# Mutating a minibinder against a nuclear transport factor 2 family protein

Our target was a nuclear transport factor 2 family protein from Bacteroidota, or possibly one domain of it.

Target sequence: QNMESDFNKHAAEVKTYFTLNGQHTVKIDGNTAIGVSFSQLKMVRENDGKDILSDYSVKYEDIYIFQNDKWLIKERTGHFLIIETKILNN

Starting binder sequence: SNGNELLERFSRSLEQLGPKSYKIKFLENESPDEAIIELTIWFPDRDEPIEILARVIREGDRFRLEVLN

Nothing was measured in a lab: every structure and every outcome was a computed prediction.

## Leu65 to Met

We began in the binder's fourth strand, where Leu65 lay against target Met3 and Phe7 and hydrogen-bonded through its backbone to target Glu4. With Met there, predicted binding was essentially untouched. Met65 kept only the Met3 contact, apparently at little cost. The starting design remained the current lead.

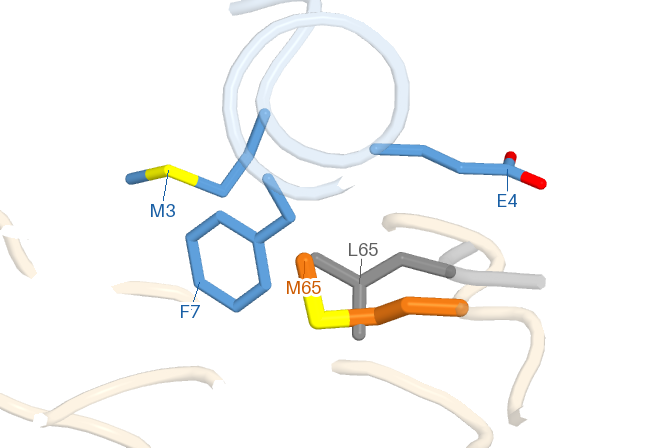
Leu65 to Met, with the old side chain gray, the new one orange, and target Met3, Glu4 and Phe7 blue. The close-ups each come from a single predicted structure, whose polar contacts are dashed; the text goes by what most predictions agree on, which may be fewer bonds.

## Tyr22 to Arg, Lys23 to Arg and Lys25 to Met

On the binder's first strand, Tyr22 touched target Arg76, Gly78 and Phe80, pairing backbones with Gly78. Both lysines met target Glu75, Lys23 through a salt bridge. Predicted affinity declined steeply from the current lead. The binder could no longer be placed reliably. Perhaps Arg22 was repelled by target Arg76, but no mutation could be singled out.

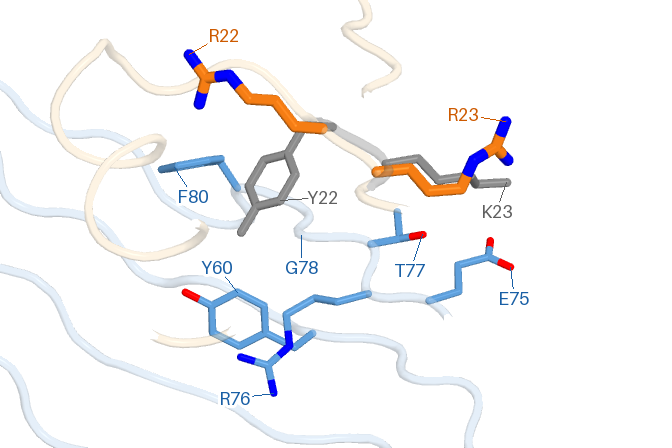
Tyr22 to Arg and Lys23 to Arg, with target Glu75, Arg76, Gly78 and Phe80.

## Ser21 to Leu and Tyr22 to Trp

Binder Ser21 only grazed target Gly78 and His79, while its neighbor Tyr22 rested on target Arg76, Gly78 and Phe80. For this target, the pair was predicted to be unfavorable. Leu21 reached His79, and Trp22 traded Phe80 for target Tyr60, against which binder Glu15 stopped packing. The added bulk may have crowded this patch.

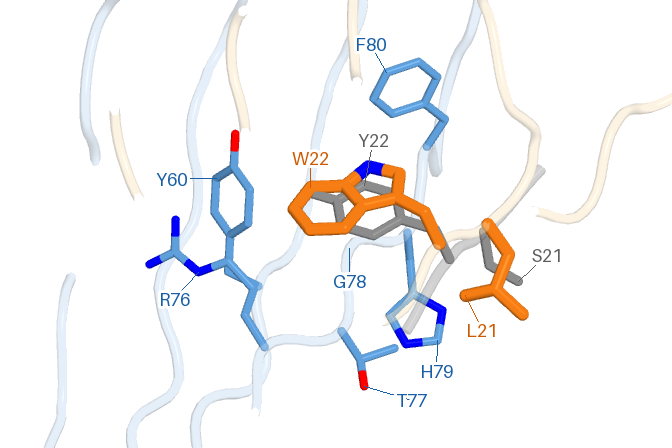
Ser21 to Leu and Tyr22 to Trp, with target Tyr60, Arg76, His79 and Phe80.

## Pro19 to Leu and Lys20 to Gln

Pro19, in a binder loop, leaned on target Phe80, and binder Lys20 paired backbones with that same residue. Carrying both mutations, the binder roughly matched the current lead in predicted strength. Leu19 merely brushed Phe80, but Gln20 kept the backbone bond, which needs no particular side chain.

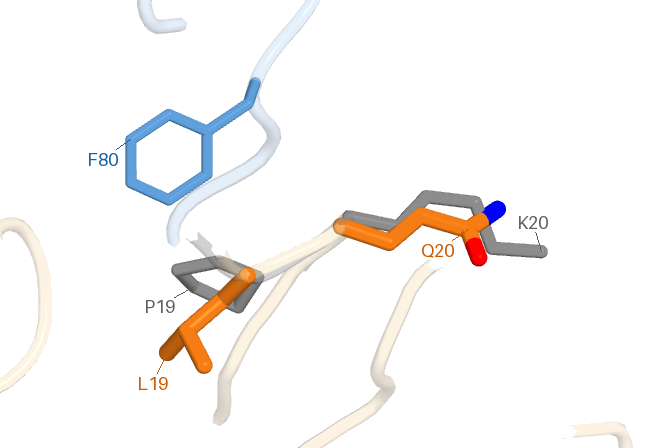
Pro19 to Leu and Lys20 to Gln, with target Phe80.

## Leu7 to Ile, Leu14 to Phe and Ile24 to Lys

In the binder's helix, Leu7 touched target Ile73 and Arg76, and Leu14 touched target Phe7. On its first strand, Ile24 paired backbones with Arg76. The computed outcome was a loss. Phe14 and Lys24 preserved their contacts, but Ile7 had no lasting partner, and binder Glu8 lost its salt bridge to Arg76. The helix may have sat less snugly.

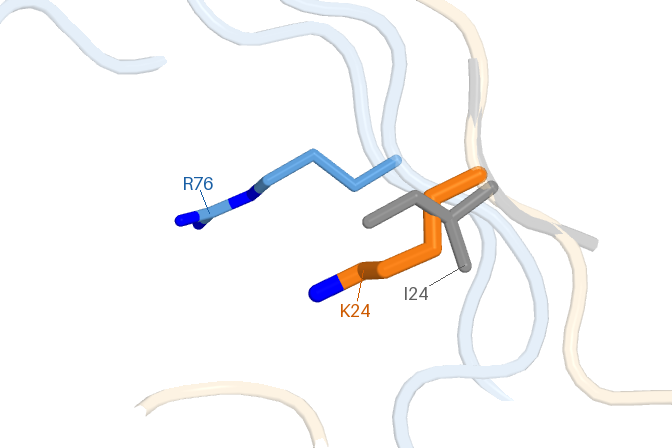
Ile24 to Lys, with target Arg76.

## Ile50 to Ser

Ile50, in the binder's third strand, had no consistent contact with the target. With Ser in its place, binding was predicted to improve, and this design became the current lead. Ser50 found no regular partner either, although binder Leu17 gained contact with target Asp6. The contacts did not really explain the gain.

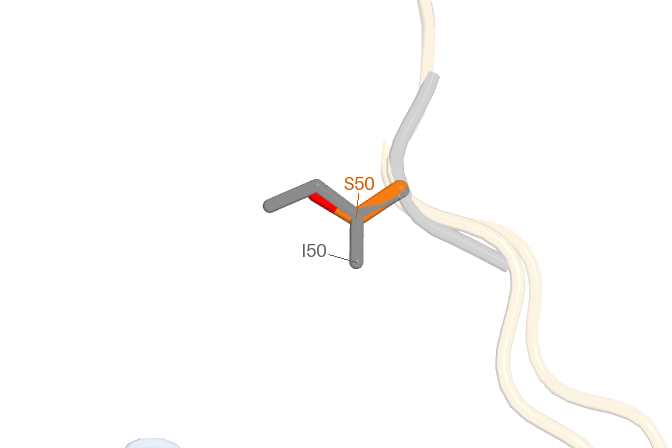
Ile50 to Ser, with no target residue near enough to draw.

## Ser13 to Phe, Glu15 to Ala and Glu38 to Asp

In the binder's helix, Ser13 skimmed target Phe7, while Glu15 touched target Leu41, Tyr60 and Phe80 and hydrogen-bonded to Tyr60. Binder Glu38, on the second strand, had no stable contact. Predicted affinity improved on the current lead, so all three were carried forward.

Phe13 settled against target Phe7, Ala11, Val14, Tyr17 and Met43, Ala15 met target Tyr56 and Phe80, and Asp38 stayed uninvolved. Binder Ser11 also gained a hydrogen bond to target Arg76. Covering a hydrophobic patch with a ring was a plausible cause, though never tested alone.

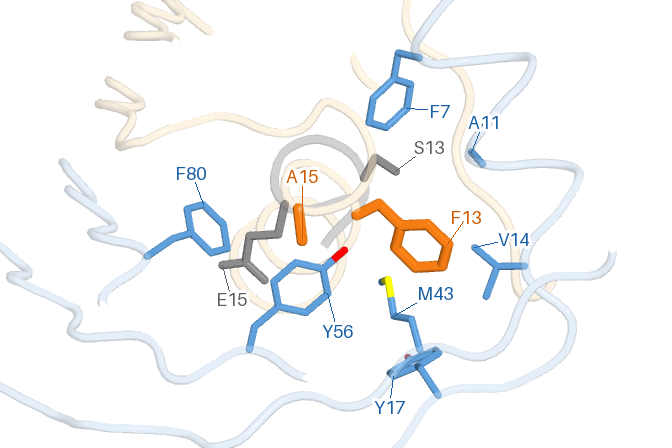
Ser13 to Phe and Glu15 to Ala, with target Phe7, Val14, Tyr17, Met43, Tyr56 and Phe80.

## Phe26 to Asp

Back on the binder's first strand, Phe26 lay against target Lys74 and paired backbones with it. The mutation had no appreciable predicted effect. Asp26 kept both interactions and added another backbone hydrogen bond to Lys74, suggesting that the ring was dispensable.

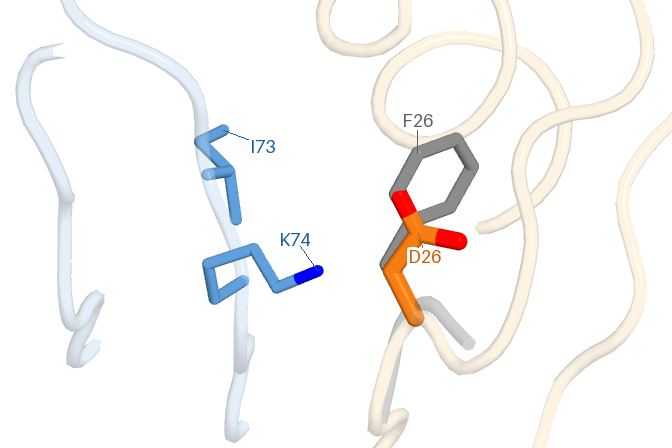
Phe26 to Asp, with target Ile73 and Lys74.

## Glu8 to Tyr, Arg62 to Tyr and Phe63 to Tyr

Binder Glu8 touched target Ile73. On the binder's fourth strand, Arg62 touched target Ala12 and hydrogen-bonded to the target backbone at Ala11 and Val14, while Phe63 met target Phe7. Carrying three new tyrosines, the binder was expected to hold about as well as the current lead.

Tyr8 added target Arg76 and a hydrogen bond to target Tyr64. Tyr62 lay on Ala11 and Ala12 without the old bonds, and Tyr63 stayed on Phe7. Gains and losses may have canceled.

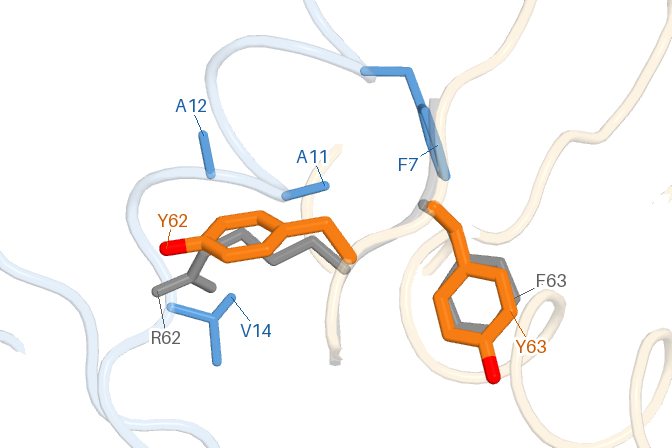
Arg62 to Tyr and Phe63 to Tyr, with target Phe7, Ala11, Ala12 and Val14.

## Ser11 to Asn, Pro19 to Gln and Leu65 to Phe

Binder Ser11 hydrogen-bonded to target Arg76, Pro19 touched target Phe80, and Leu65 met target Phe7 and Asn8. Against the current lead, the predicted outcome was a large loss. Asn11 switched to target Tyr60, Gln19 stayed on Phe80, and Phe65 covered target Met3, Glu4 and Phe7. The binder shifted, perhaps to accommodate the larger side chains, and its Asn4 lost contacts with target Trp71, Leu72 and Ile73.

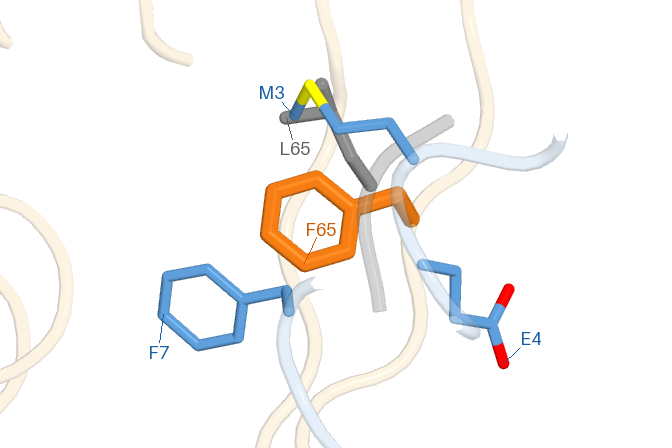
Leu65 to Phe, with the old binder overlaid on the new pose, beside target Met3, Glu4 and Phe7.

## Ala15 to Tyr, Lys23 to Phe and Leu65 to His

Binder Ala15 sat against target Tyr56 and Phe80, Lys23 formed a salt bridge with target Glu75, and Leu65 met target Phe7 and Asn8. With these mutations, predicted binding was badly compromised. Tyr15 reached target Tyr17, Leu41 and Tyr60 but left Tyr56. Phe23 touched Glu75 without pairing charges, and His65 kept only Phe7. Binder Asn4 again lost contacts. Crowding or the missing polar bonds could have been responsible.

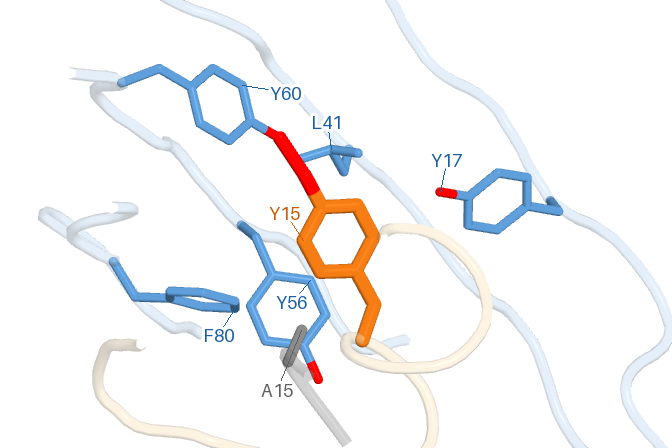
Ala15 to Tyr, with target Tyr17, Leu41, Tyr56, Tyr60 and Phe80.

## Gln16 to Trp

Gln16, late in the binder's helix, rested on target His10. Computed affinity showed no real departure from the current lead. Trp16 added target Asp6, and binder Arg9 engaged target Phe7 and His10. Binder Asn4 lost the same contacts as before, so either the new ones compensated or that loss mattered little by itself.

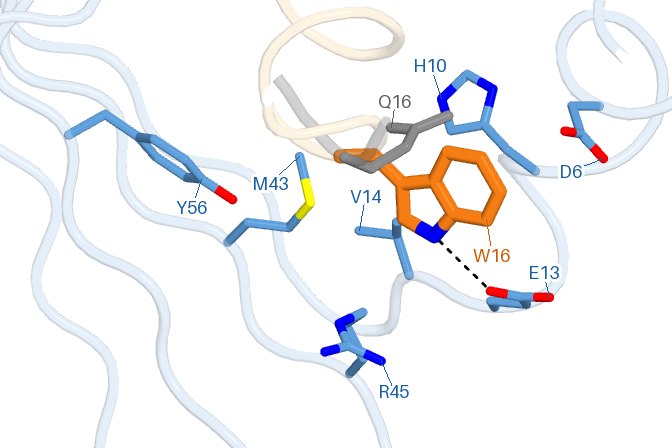
Gln16 to Trp, with target residues including Asp6 and His10.

## Glu8 to Arg and Ala15 to Gly

Along the binder's helix, Glu8 touched target Ile73, and Ala15 touched target Tyr56 and Phe80. The pair was predicted to be favorable, and both joined the current lead.

Gly15 hydrogen-bonded through its backbone to Tyr56, and binder Arg12 and Gln16 gained hydrogen bonds to target Tyr17 and Tyr56, respectively. Arg8 stayed on Ile73 despite the nearby positive charge of target Arg76. Removing a side chain may have let the helix settle closer, but the two effects were not separated.

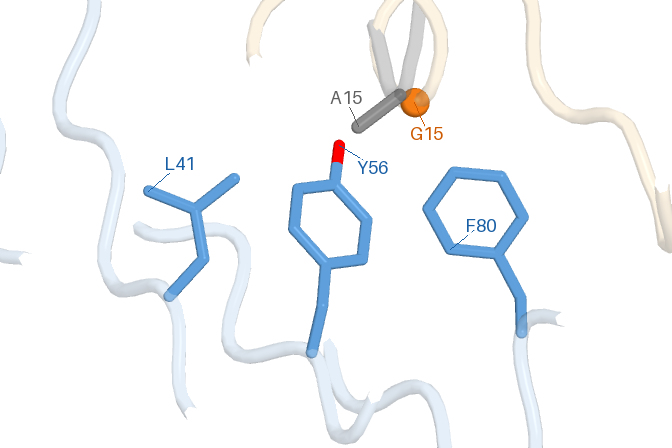
Ala15 to Gly, with target Leu41, Tyr56 and Phe80.

## Ser21 to Leu

Binder Ser21 made only glancing contact with target Gly78, His79 and Phe80. Carrying Leu there, the binder formed a far weaker predicted interaction than the current lead. Leu21 pressed on His79 and some contacts appeared elsewhere, while binder Asn4 lost its bonds to the target backbone. Both designs with Leu21 had now fallen behind, suggesting that bulk here disturbed how the paired strands sat.

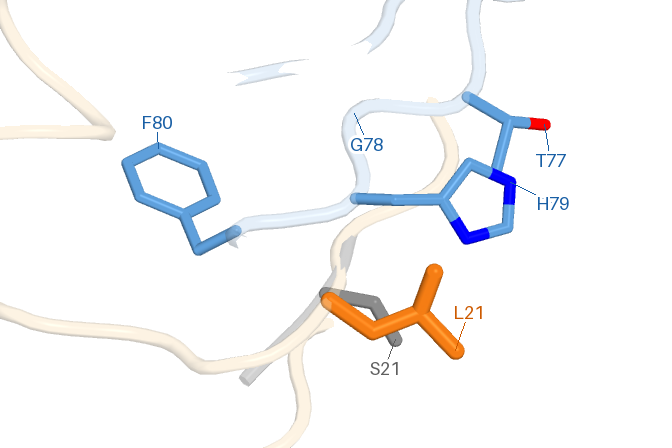
Ser21 to Leu, with target Thr77, Gly78, His79 and Phe80.

## Leu65 to Met, revisited

By now, binder Leu65 touched target Phe7 and made a backbone hydrogen bond to target Asn8. The predicted outcome against the current lead was a wash. Met65 kept both and reached target Met3, which binder Ile52 released. One hydrophobic contact seemingly replaced another.

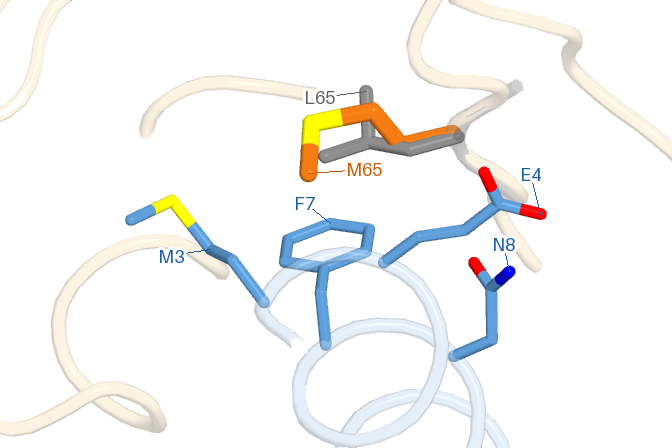
Leu65 to Met, with target Met3, Glu4, Phe7 and Asn8.

## Tyr22 to Phe

Binder Tyr22 lay over target Gly78 and Phe80, pairing backbones with Gly78. Without its hydroxyl, binding was expected to stay about the same. Phe22 retained those contacts and added target Tyr60 and Arg76, while binder Arg12 stopped packing against target Tyr17. The ring alone appeared sufficient.

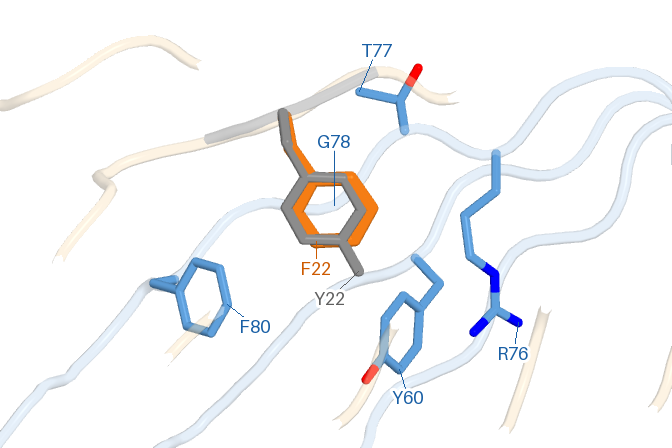
Tyr22 to Phe, with target Tyr60, Arg76, Gly78 and Phe80.

## Phe10 to Tyr, Leu17 to Lys and Ser21 to Glu

Binder Phe10 touched target Phe7, Leu17 covered target Met3, Asp6 and Phe7, and Ser21 skimmed the target strand around His79. Predicted affinity fell sharply from the current lead.

Lys17 formed a salt bridge with Asp6 and Glu21 met target Thr77 and His79, but Tyr10 disengaged and binder Phe13 lost target Tyr17 and Met43. The new charge pair probably could not repay the lost hydrophobic packing, whichever mutation caused it.

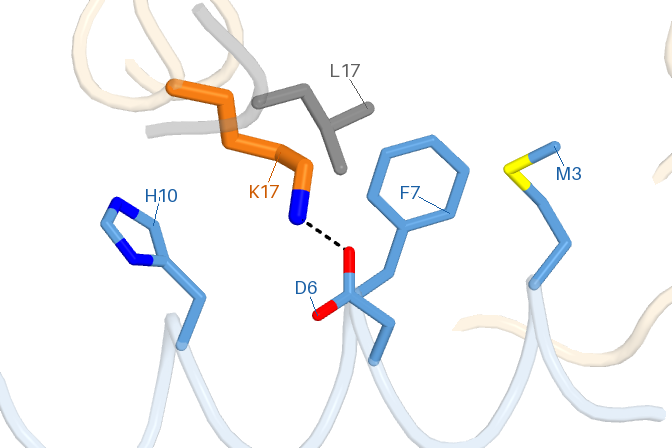
Leu17 to Lys, with target Met3, Asp6, Phe7 and His10.

## Gln16 to Val, Lys20 to Arg and Tyr22 to Phe

Binder Gln16 touched target His10, Val14 and Met43, with hydrogen bonds to target His10 and Tyr56. Binder Lys20 and Tyr22 paired backbones with target Phe80 and Gly78. Together, the mutations had little predicted effect. Val16 lay against target Phe7, His10 and Ala11, Phe22 again added target Tyr60 and Arg76, and both backbone pairings survived. New packing may have offset the lost hydrogen bonds.

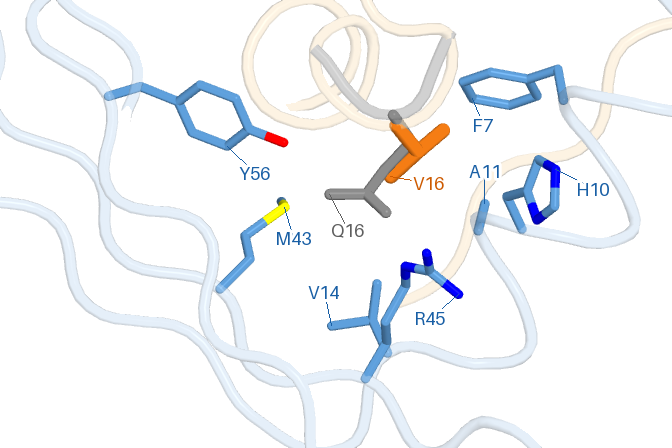
Gln16 to Val, with target Phe7, His10, Ala11, Val14, Met43 and Tyr56.

## Glu8 to Arg, Ser13 to Phe, Glu15 to Gly, Glu38 to Asp and Ile50 to Ser together

The best design carried these five mutations. Its interface was modeled with confidence, and its predicted binding was far better than at the start.

Final binder sequence: SNGNELLRRFSRFLGQLGPKSYKIKFLENESPDEAIIDLTIWFPDRDEPSEILARVIREGDRFRLEVLN

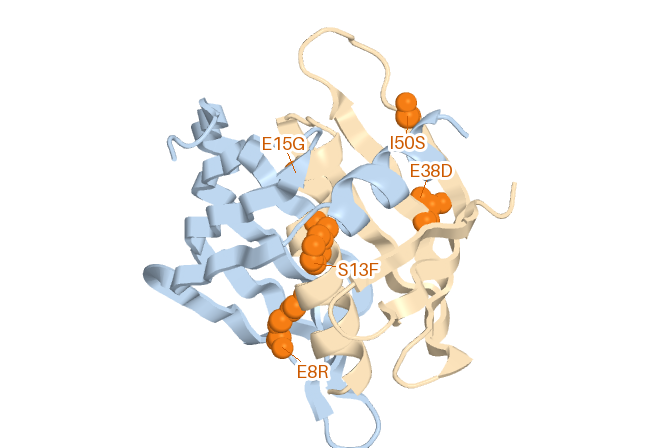
The final complex, with the target pale blue, the binder pale orange and the mutated side chains as orange spheres.

So what did this target want? The predictions favored hydrophobic side chains around target Phe7, supplied by binder Phe10, Phe13, Leu14, Leu17, Phe63 and either Leu or Met at 65. They also favored a tiny residue at binder position 15, beside target Tyr56, although the evidence for positions 13 and 15 came from combined mutations.

Along the binder's first strand, they favored backbone pairing through positions 20, 22, 24 and 26, with latitude in the side chains at 20 and 26. The leading designs kept a small Ser21, a ring at 22, where Phe served as well as Tyr, and Lys23 opposite target Glu75.

The clearest thing to avoid was Leu at binder position 21. More tentatively, the predictions argued against bulk at 15, charge at 17 or 22, and giving up the salt bridge at 23.